# Substitutions in a minibinder against shikimate kinase

The starting design was an 87-residue minibinder that lay against the shikimate kinase of Paenibacillus oryzisoli with a strand, two helices and its C-terminal loop. Every structure and every effect on binding described here was predicted by computation, and none is an experimental result.

Target sequence: MNIVLIGMSGAGKSTLGVLLAKALGMDFVDTDIVIQKREGKLLQEIIDHDGIERFLAIEESTVSELQLKDCVISTGGSVIYSDKAMNILQQHGQIIYLHVPYEEIQRRLINVTTRGIVIKKGNTLKDVYEERVPLYTKFSDITIDCSNKDIEQCISEMIKKVQGRH

Starting binder sequence: MLTAEEVERRIKERFADELKDYDVTATEDDGDITLTLTAPDGSSASLPSEDFIIFFSSDNDELLEVLLAYMKSALMIFSGEFPLFKN

Predicted structure:
């Protein structure tokens, strides 16, 4: 069974994901690395040259084709836009939503346009946050807020909740 | 606080054998560090540095070990040593 981390960019999915995998003796995979390897392009290059809709299709295809066992999987912030990808991830693992309050996300992503996060014209980071939170919640089995905890407390809580569901 | 130069140097030292034919660069932009892995064929991947920088507020060997562990996973993905898809 896999453990899948979802949440906004800046939630700590990759850092907490690596630590969780280490604590559980599991492998770690970041789907953003897999996408970039398959496409031979940086994520920002895909978004800039091929557009957001093409990127979402590539993300869906890549995630839906993964054959992973006993992995902690860190996902991109937009993966929840694909019901197909999310349903496959749910079939093979537990979904943890790493929740961070908007004000903390904003503080962490102060240069969001220079960080390669593309926000549609007319939308703000807050608009994206408010759109995505219901989707993260819909697909998650476990919600964890680590914004006011140290890393060791976060990992301990994640392990406890993953093991307590069984 | 770790600089991009120090992060890059520590990664290259820790993974010298694994990086023999690969290149890792760290660049700083508006206070954020971006890590890029480049394979021998010129293909490259950016690592999600925004998730790492949030947790790295000081020069801390324990936090550097997190980054190195992430890097090990990324290298295994790029080398093909980690089976990702159905055979």
């Amino acid at each position: 069974m896999n453990i899948v981390l979802i949440g906004m960019s800046g939630a700590g999915k990759s850092t907490l994901g690596v630590l969780l995998a280490k604590a559980l003796g599991m492998d770690f995979v970041d789907t953003d690395i897999v996408i970039q390897k398959r496409e031979g392009k940086l994520l920002q290059e895909i978004i800039d040259h091929d557009g957001i809709e093409r990127f979402l299709a590539i993300e869906e295809s890549t995630v839906s084709e993964l054959q992973l066992k006993d992995c902690v999987i860190s996902t991109g912030g937009s993966v929840i836009y694909s019901d197909k990808a999310m349903n496959i991830l749910q079939q093979h693992g537990q979904i943890i939503y790493l929740h961070v309050p908007y004000e903390e996300i904003q503080r962490r992503l102060i240069n969001v346009t220079t960080r390669g996060i593309v926000i549609k014209k007319g939308n703000t980071l807050k608009d994206v946050y408010e759109e995505r939170v219901p989707l993260y919640t819909k697909f998650s089995d476990i919600t964890i807020d680590c914004s006011n905890k140290d890393i060791e407390q976060c990992i301990s809580e994640m392990i406890k909740k993953v093991q307590g569901r069984h | 606080m770790l600089t991009a130069e120090e992060v890059e140097r520590r990664i290259k030292e820790r993974f010298a054998d694994e990086l023999k034919d690969y290149d890792v660069t760290a660049t700083e932009d508006d206070g954020d560090i971006t890590l890029t892995l480049t394979a021998p064929d010129g293909s490259s991947a950016s690592l999600p540095s925004e998730d790492f920088i949030i947790f790295f507020s000081s020069d801390n060997d324990e936090l550097l070990e997190v980054l190195l562990a992430y890097m090990k996973s990324a290298l295994m993905i790029f080398s093909g040593e980690f089976p990702l898809f159905k055979n």

Binder helix 2 met the target's phosphate-binding loop, where binder D51 hydrogen-bonded along the stretch from target G10 to T15. Helix 3 crossed target F28, D30 and I33, strand 3 ran past target Q36, and the tail rested on a largely nonpolar patch around target V29, V34 and L66. Each candidate was made from the parent, the top-ranked design at that point, and compared with it.

## K86S

K86S ranked about the same as the parent and was not kept. The lysine, next to the binder's C-terminus, had lain against target Q67, which serine only grazed. Binder E50 also lost touch with target L109. Neither contact seemed to count for much.

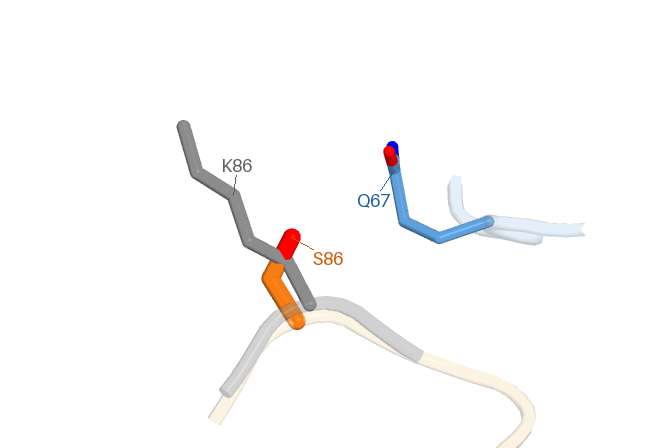
K86S beside target Q67, with the old side chain in gray, the new one in orange and target residues in blue. Only one of the repeated predictions is pictured each time, with dashes for its possible hydrogen bonds; a bond that most other predictions lack is treated as absent in the text.

## D30E/S73A/P83K

The D30E/S73A/P83K candidate ranked worse and was dropped. In helix 3, binder S73 had touched target F28 and hydrogen-bonded to its backbone, whereas alanine, lacking the hydroxyl, hardly reached it. Binder positions 30 and 83, both in loops, were peripheral before and after. The pose shifted, and binder D51 lost its bond to the side chain of target S14. Losing the S73 hydroxyl was a plausible cause, though not an isolated one.

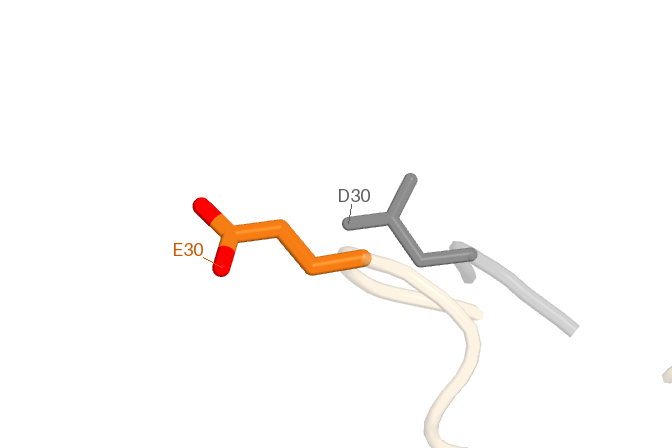
Binder D30E, with the old binder laid onto the new pose and no target residue near enough to be drawn.

## D29H

D29H left the ranking essentially unchanged, and the parent stayed. Neither residue at this strand 1 position made lasting contact with the target, which probably explained why removing the charge mattered so little.

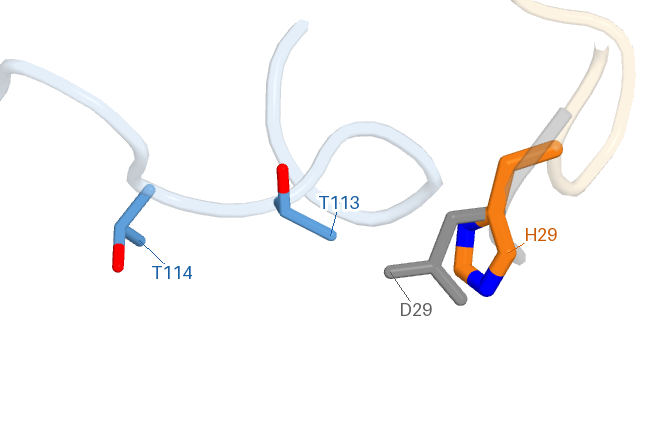
Binder D29H with target T113 and T114.

## P48S/E50F/L84V

P48S/E50F/L84V ranked better and became the parent. In helix 2, phenylalanine gave up binder E50's salt bridge to target R115 but lay against both R108 and L109, whose aliphatic portions can accommodate an aromatic ring. In the tail, V84 kept the main-chain bond to target Q67 and the contact with V34, while trading V29 for L66 and L68. Binder S48, in strand 3, lost the proline's faint contacts.

Elsewhere, the backbone of binder F52 gained a bond to target T15, and binder F56 and A74 reached target I151 and I33, respectively. Improved nonpolar packing may have driven the gain, but no single substitution could be credited.

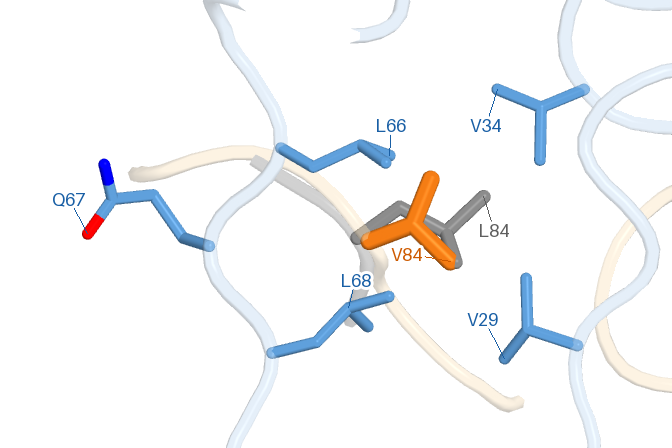
L84V among target V29, V34, L66, Q67 and L68.

## D51N/F55R/F78L/F82L

With D51N/F55R/F78L/F82L the ranking hardly moved, so the parent was retained. Binder D51 had hydrogen-bonded to the backbone of target G12, S14 and T15. Neutral asparagine lost those bonds, keeping a main-chain link to T15 and a contact with S14. Binder F55 had covered target G12, T15, L16 and I151, a surface that arginine abandoned. In the tail, L82 reached target D27 but no longer V29 or C71.

Against these losses, L78 in helix 3 added a contact with target I33, and binder S44 formed a main-chain bond with target G40. Gains and losses may have offset each other.

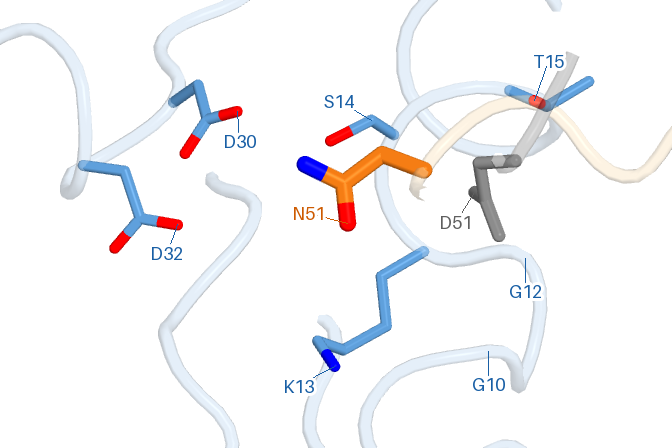
Binder D51N with target G10, G12, K13, S14, T15, D30 and D32.

## F78L

On its own, F78L ranked better and was carried forward. Like the phenylalanine, leucine lay against target K37 and bonded to it through the backbone, but it also reached I33. The bond between binder S44 and target G40 appeared again, and binder I54 met target G10. The smaller, branched side chain probably fitted this spot more easily, letting the neighbouring strand settle. The result also suggested that the other three substitutions in the previous candidate had together cancelled this benefit.

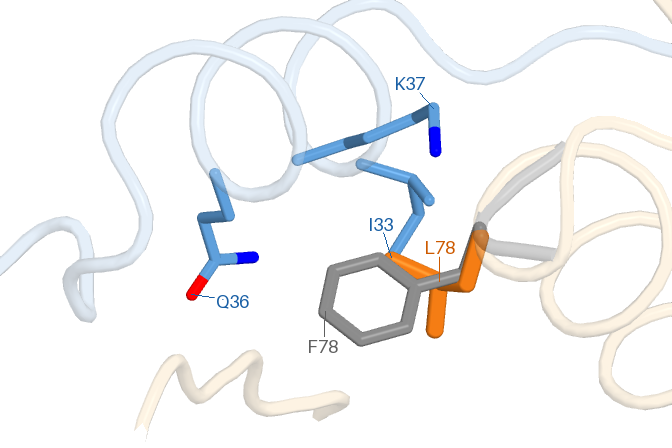
F78L with target I33, Q36 and K37.

## D51S/F56S/E65L/Y70F

D51S/F56S/E65L/Y70F ranked far worse and was discarded. In helix 2, the short S51 lost the aspartate's hydrogen bonds and only brushed target S14, while S56 no longer reached target I151. In helix 3, L65 could not replace binder E65's salt bridge to target K22. Binder F70 kept the ring's contacts and added target I33, but had no hydroxyl to bond with target D30. Polar anchors on both helices had gone at once, which probably explained the large drop, although their separate shares were unknown.

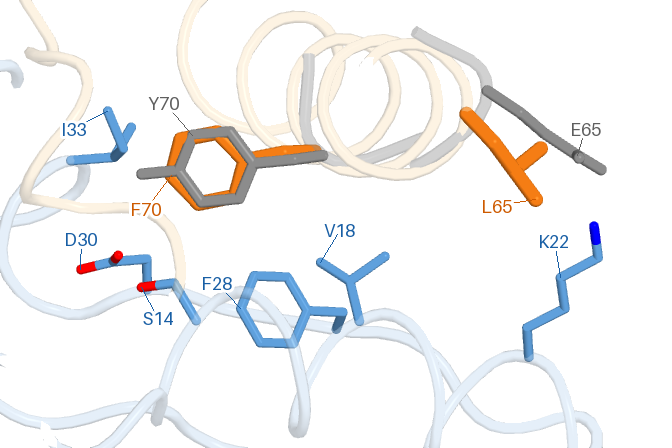
Binder Y70F and E65L with target S14, V18, K22, F28, D30 and I33.

## I54N

The single substitution I54N ranked worse, and isoleucine stayed. It had rested against target G10 and R108, whereas the polar asparagine made only glancing contact with R108. One helical turn away, binder D51 lost its bonds to the backbone of target S14 and T15. The isoleucine therefore seemed both to supply nonpolar contact and to steady the start of helix 2 against the target's loop.

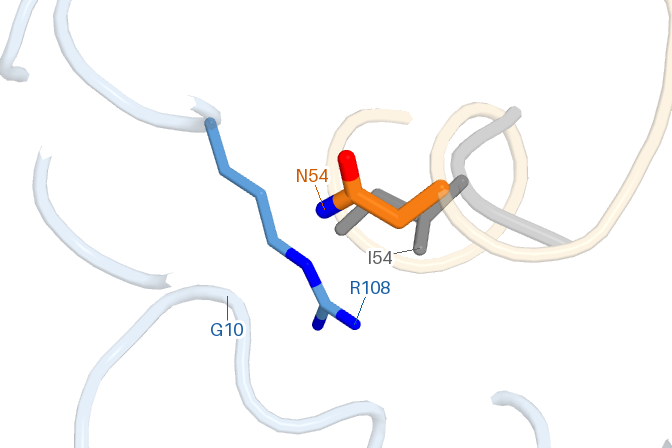
I54N with target G10 and R108.

## D32N/S44Q/L47I/N60D

D32N/S44Q/L47I/N60D ranked better, and all four substitutions passed into the new parent. In strand 3, Q44 preserved the main-chain bond to target G40, and its longer side chain reached L42. Binder I47 touched target I33 as leucine had, and binder Y70 now did so too. In strand 2, N32 lost the aspartate's contact with target V112 and only skimmed R115. Binder position 60, in helix 3, stayed clear of the target.

The added contact with L42 may have helped, as may isoleucine's preference for strands, but neither was tested separately.

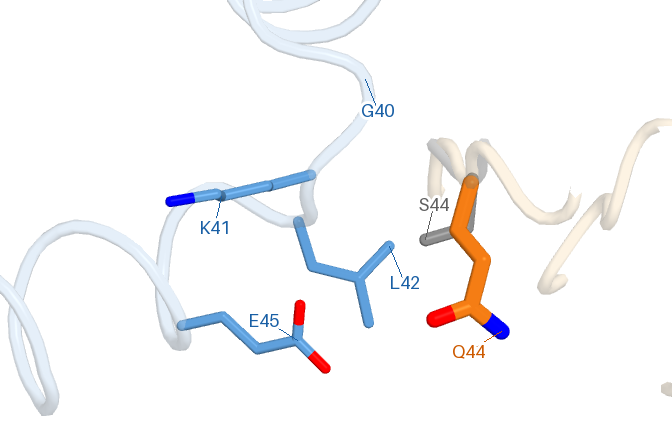
S44Q with target G40, K41, L42 and E45.

## K86R

K86R ranked level with the parent and was not adopted. Arginine lay against target Q67 just as lysine had, with the same charge and no new partner.

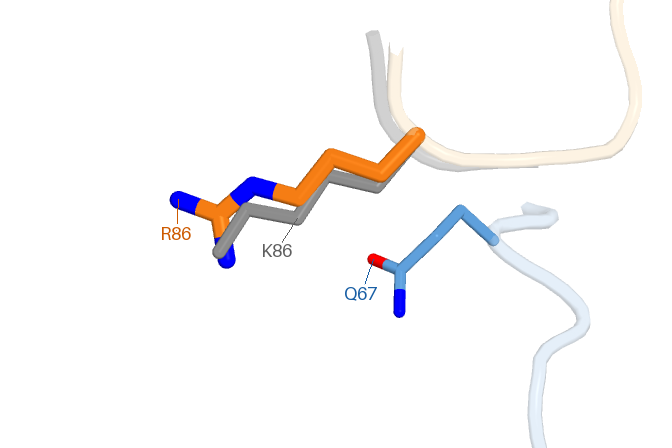
K86R beside target Q67.

## N32Q

Lengthening binder N32 with N32Q made no real difference to the ranking, and asparagine remained. A marginal contact with target R115 gave way to an equally marginal one with V112, as one might expect at the rim of an interface.

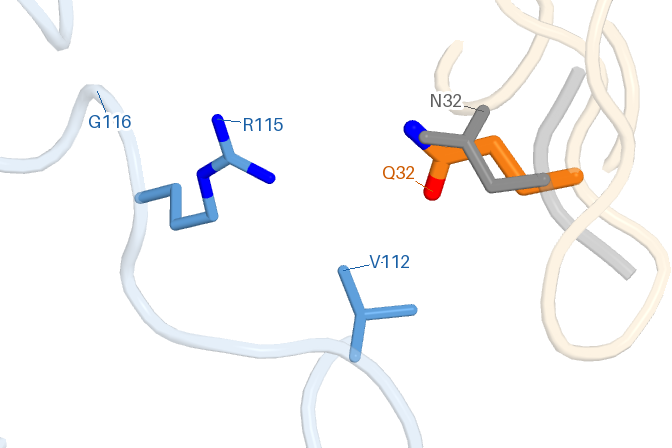
Binder N32Q with target V112, R115 and G116.

## K86E

K86E also ranked about the same, leaving the parent in place. Glutamate reversed the charge and loosened the contact with target Q67. Taken with serine and arginine, it suggested that neither charge nor length mattered much at this position.

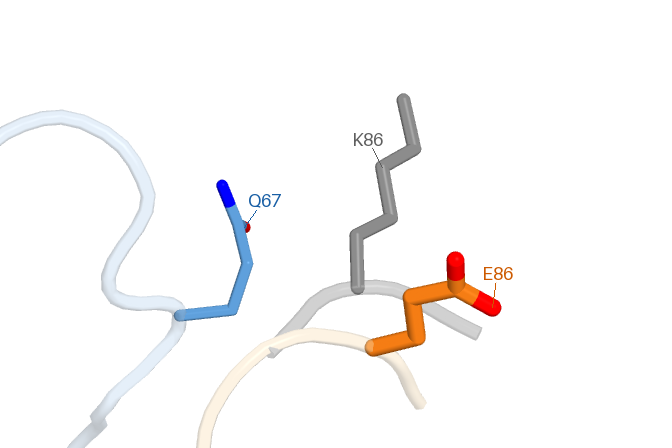
K86E beside target Q67.

## D51E/S73G/L78P

The D51E/S73G/L78P candidate ranked far worse and was rejected. The prediction gave no reliable placement for the binder, so the new contacts could not be read. In the parent, binder D51 had held the phosphate-binding loop, S73 had bonded to target F28, and L78 had lain against target I33 and K37. Glycine and proline both tend to destabilize helices, and putting both into helix 3 may have disrupted it, though this candidate could not separate their effects from that of D51E.

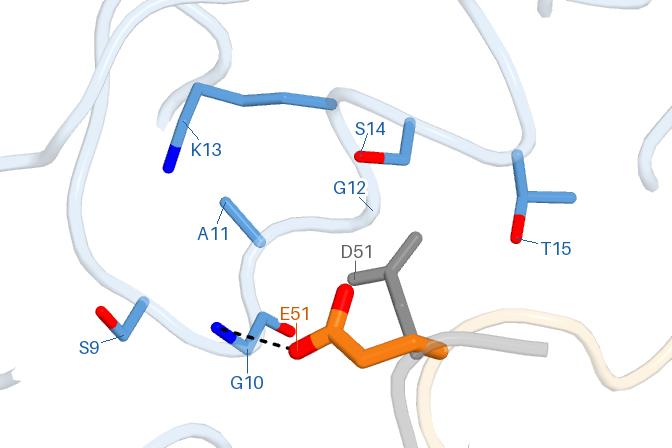
D51E with target residues S9 through T15.

## S43N/D51T/F52V

S43N/D51T/F52V ranked worse and was set aside. Binder T51 lost the aspartate's hydrogen bonds and scarcely met target S14. Its neighbour F52 had lain against target S14 and T15, with a backbone bond to T15, and valine kept none of this.

In strand 3, N43 lost the serine's contact with target G40, while binder Q44 and I47 also let go of their partners. New bonds from binder N32 to target T113 evidently did not compensate. Both helix 2 and the strand had loosened, and either could have contributed.

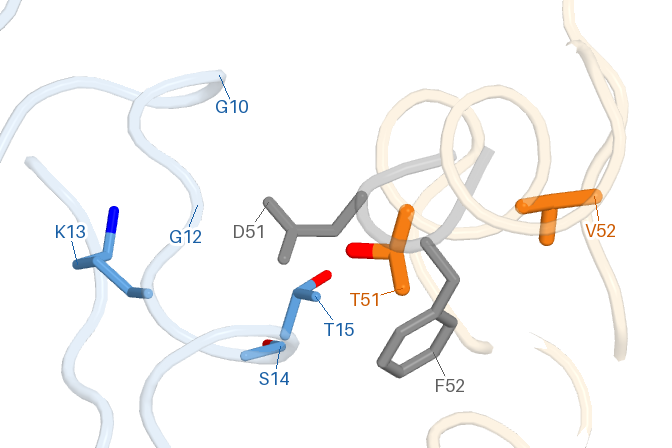
D51T and F52V with target G10, G12, K13, S14 and T15.

## D51E

Alone, D51E ranked on a par with the parent, which was kept. Glutamate hydrogen-bonded to the backbone of target K13 and S14 and preserved the main-chain link to T15, although binder Y70 lost contact with target I33. Either carboxylate could apparently sit among backbone amides arranged to receive a phosphate. This pointed to S73G and L78P as the likelier causes of the earlier collapse.

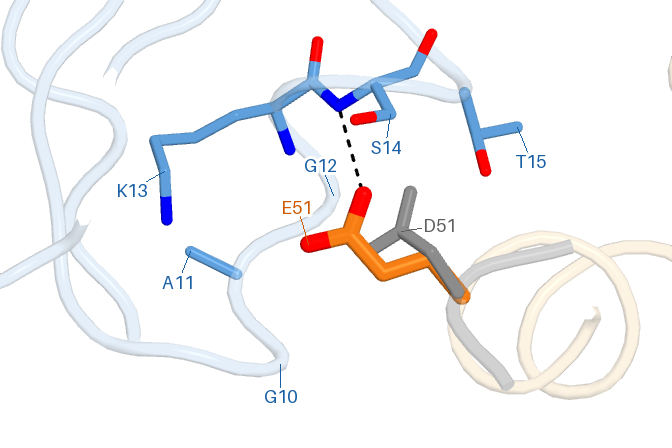
D51E with target residues G10 through T15.

## The resulting design

The best design overall carried D32N, S44Q, L47I, P48S, E50F, N60D, F78L and L84V. It ranked far better than the start, and its interface was predicted with confidence.

Final binder sequence: MLTAEEVERRIKERFADELKDYDVTATEDDGNITLTLTAPDGSQASISSFDFIIFFSSDDDELLEVLLAYMKSALMILSGEFPVFKN

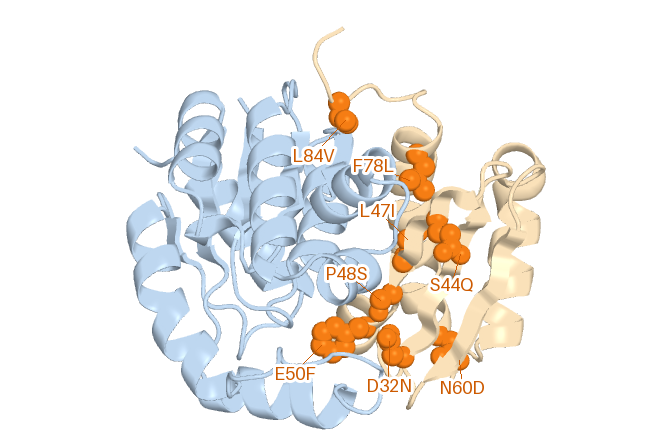
The whole final complex, with the target in pale blue, the binder in pale orange and side chains that differ from the start as orange spheres.

## What this target wants from a binder

At the target's phosphate-binding loop, the predictions favored a carboxylate at binder position 51, either aspartate or glutamate, surrounded by nonpolar side chains. The support was clearest for binder I54, against target G10 and R108. The evidence for binder F50, F52, F55 and F56 came only from combined substitutions.

Along helix 3, they favored leucine over phenylalanine at position 78, against target I33 and K37. The preferred design also kept the hydroxyls of binder Y70 and S73, for target D30 and the F28 backbone, and binder E65 opposite target K22, although none was tested alone. On the flanks, binder Q44 and V84 made main-chain bonds to target G40 and Q67, while binder F82, V84 and F85 covered the nonpolar patch around target V29, V34 and L66.

The predictions argued against asparagine at binder position 54 and, less directly, against serine or threonine at 51, small residues at 52 and 56, and glycine or proline in helix 3. Binder positions 29, 32 and 86 tolerated the substitutions tried, and looked like the places to vary with least effect on predicted binding.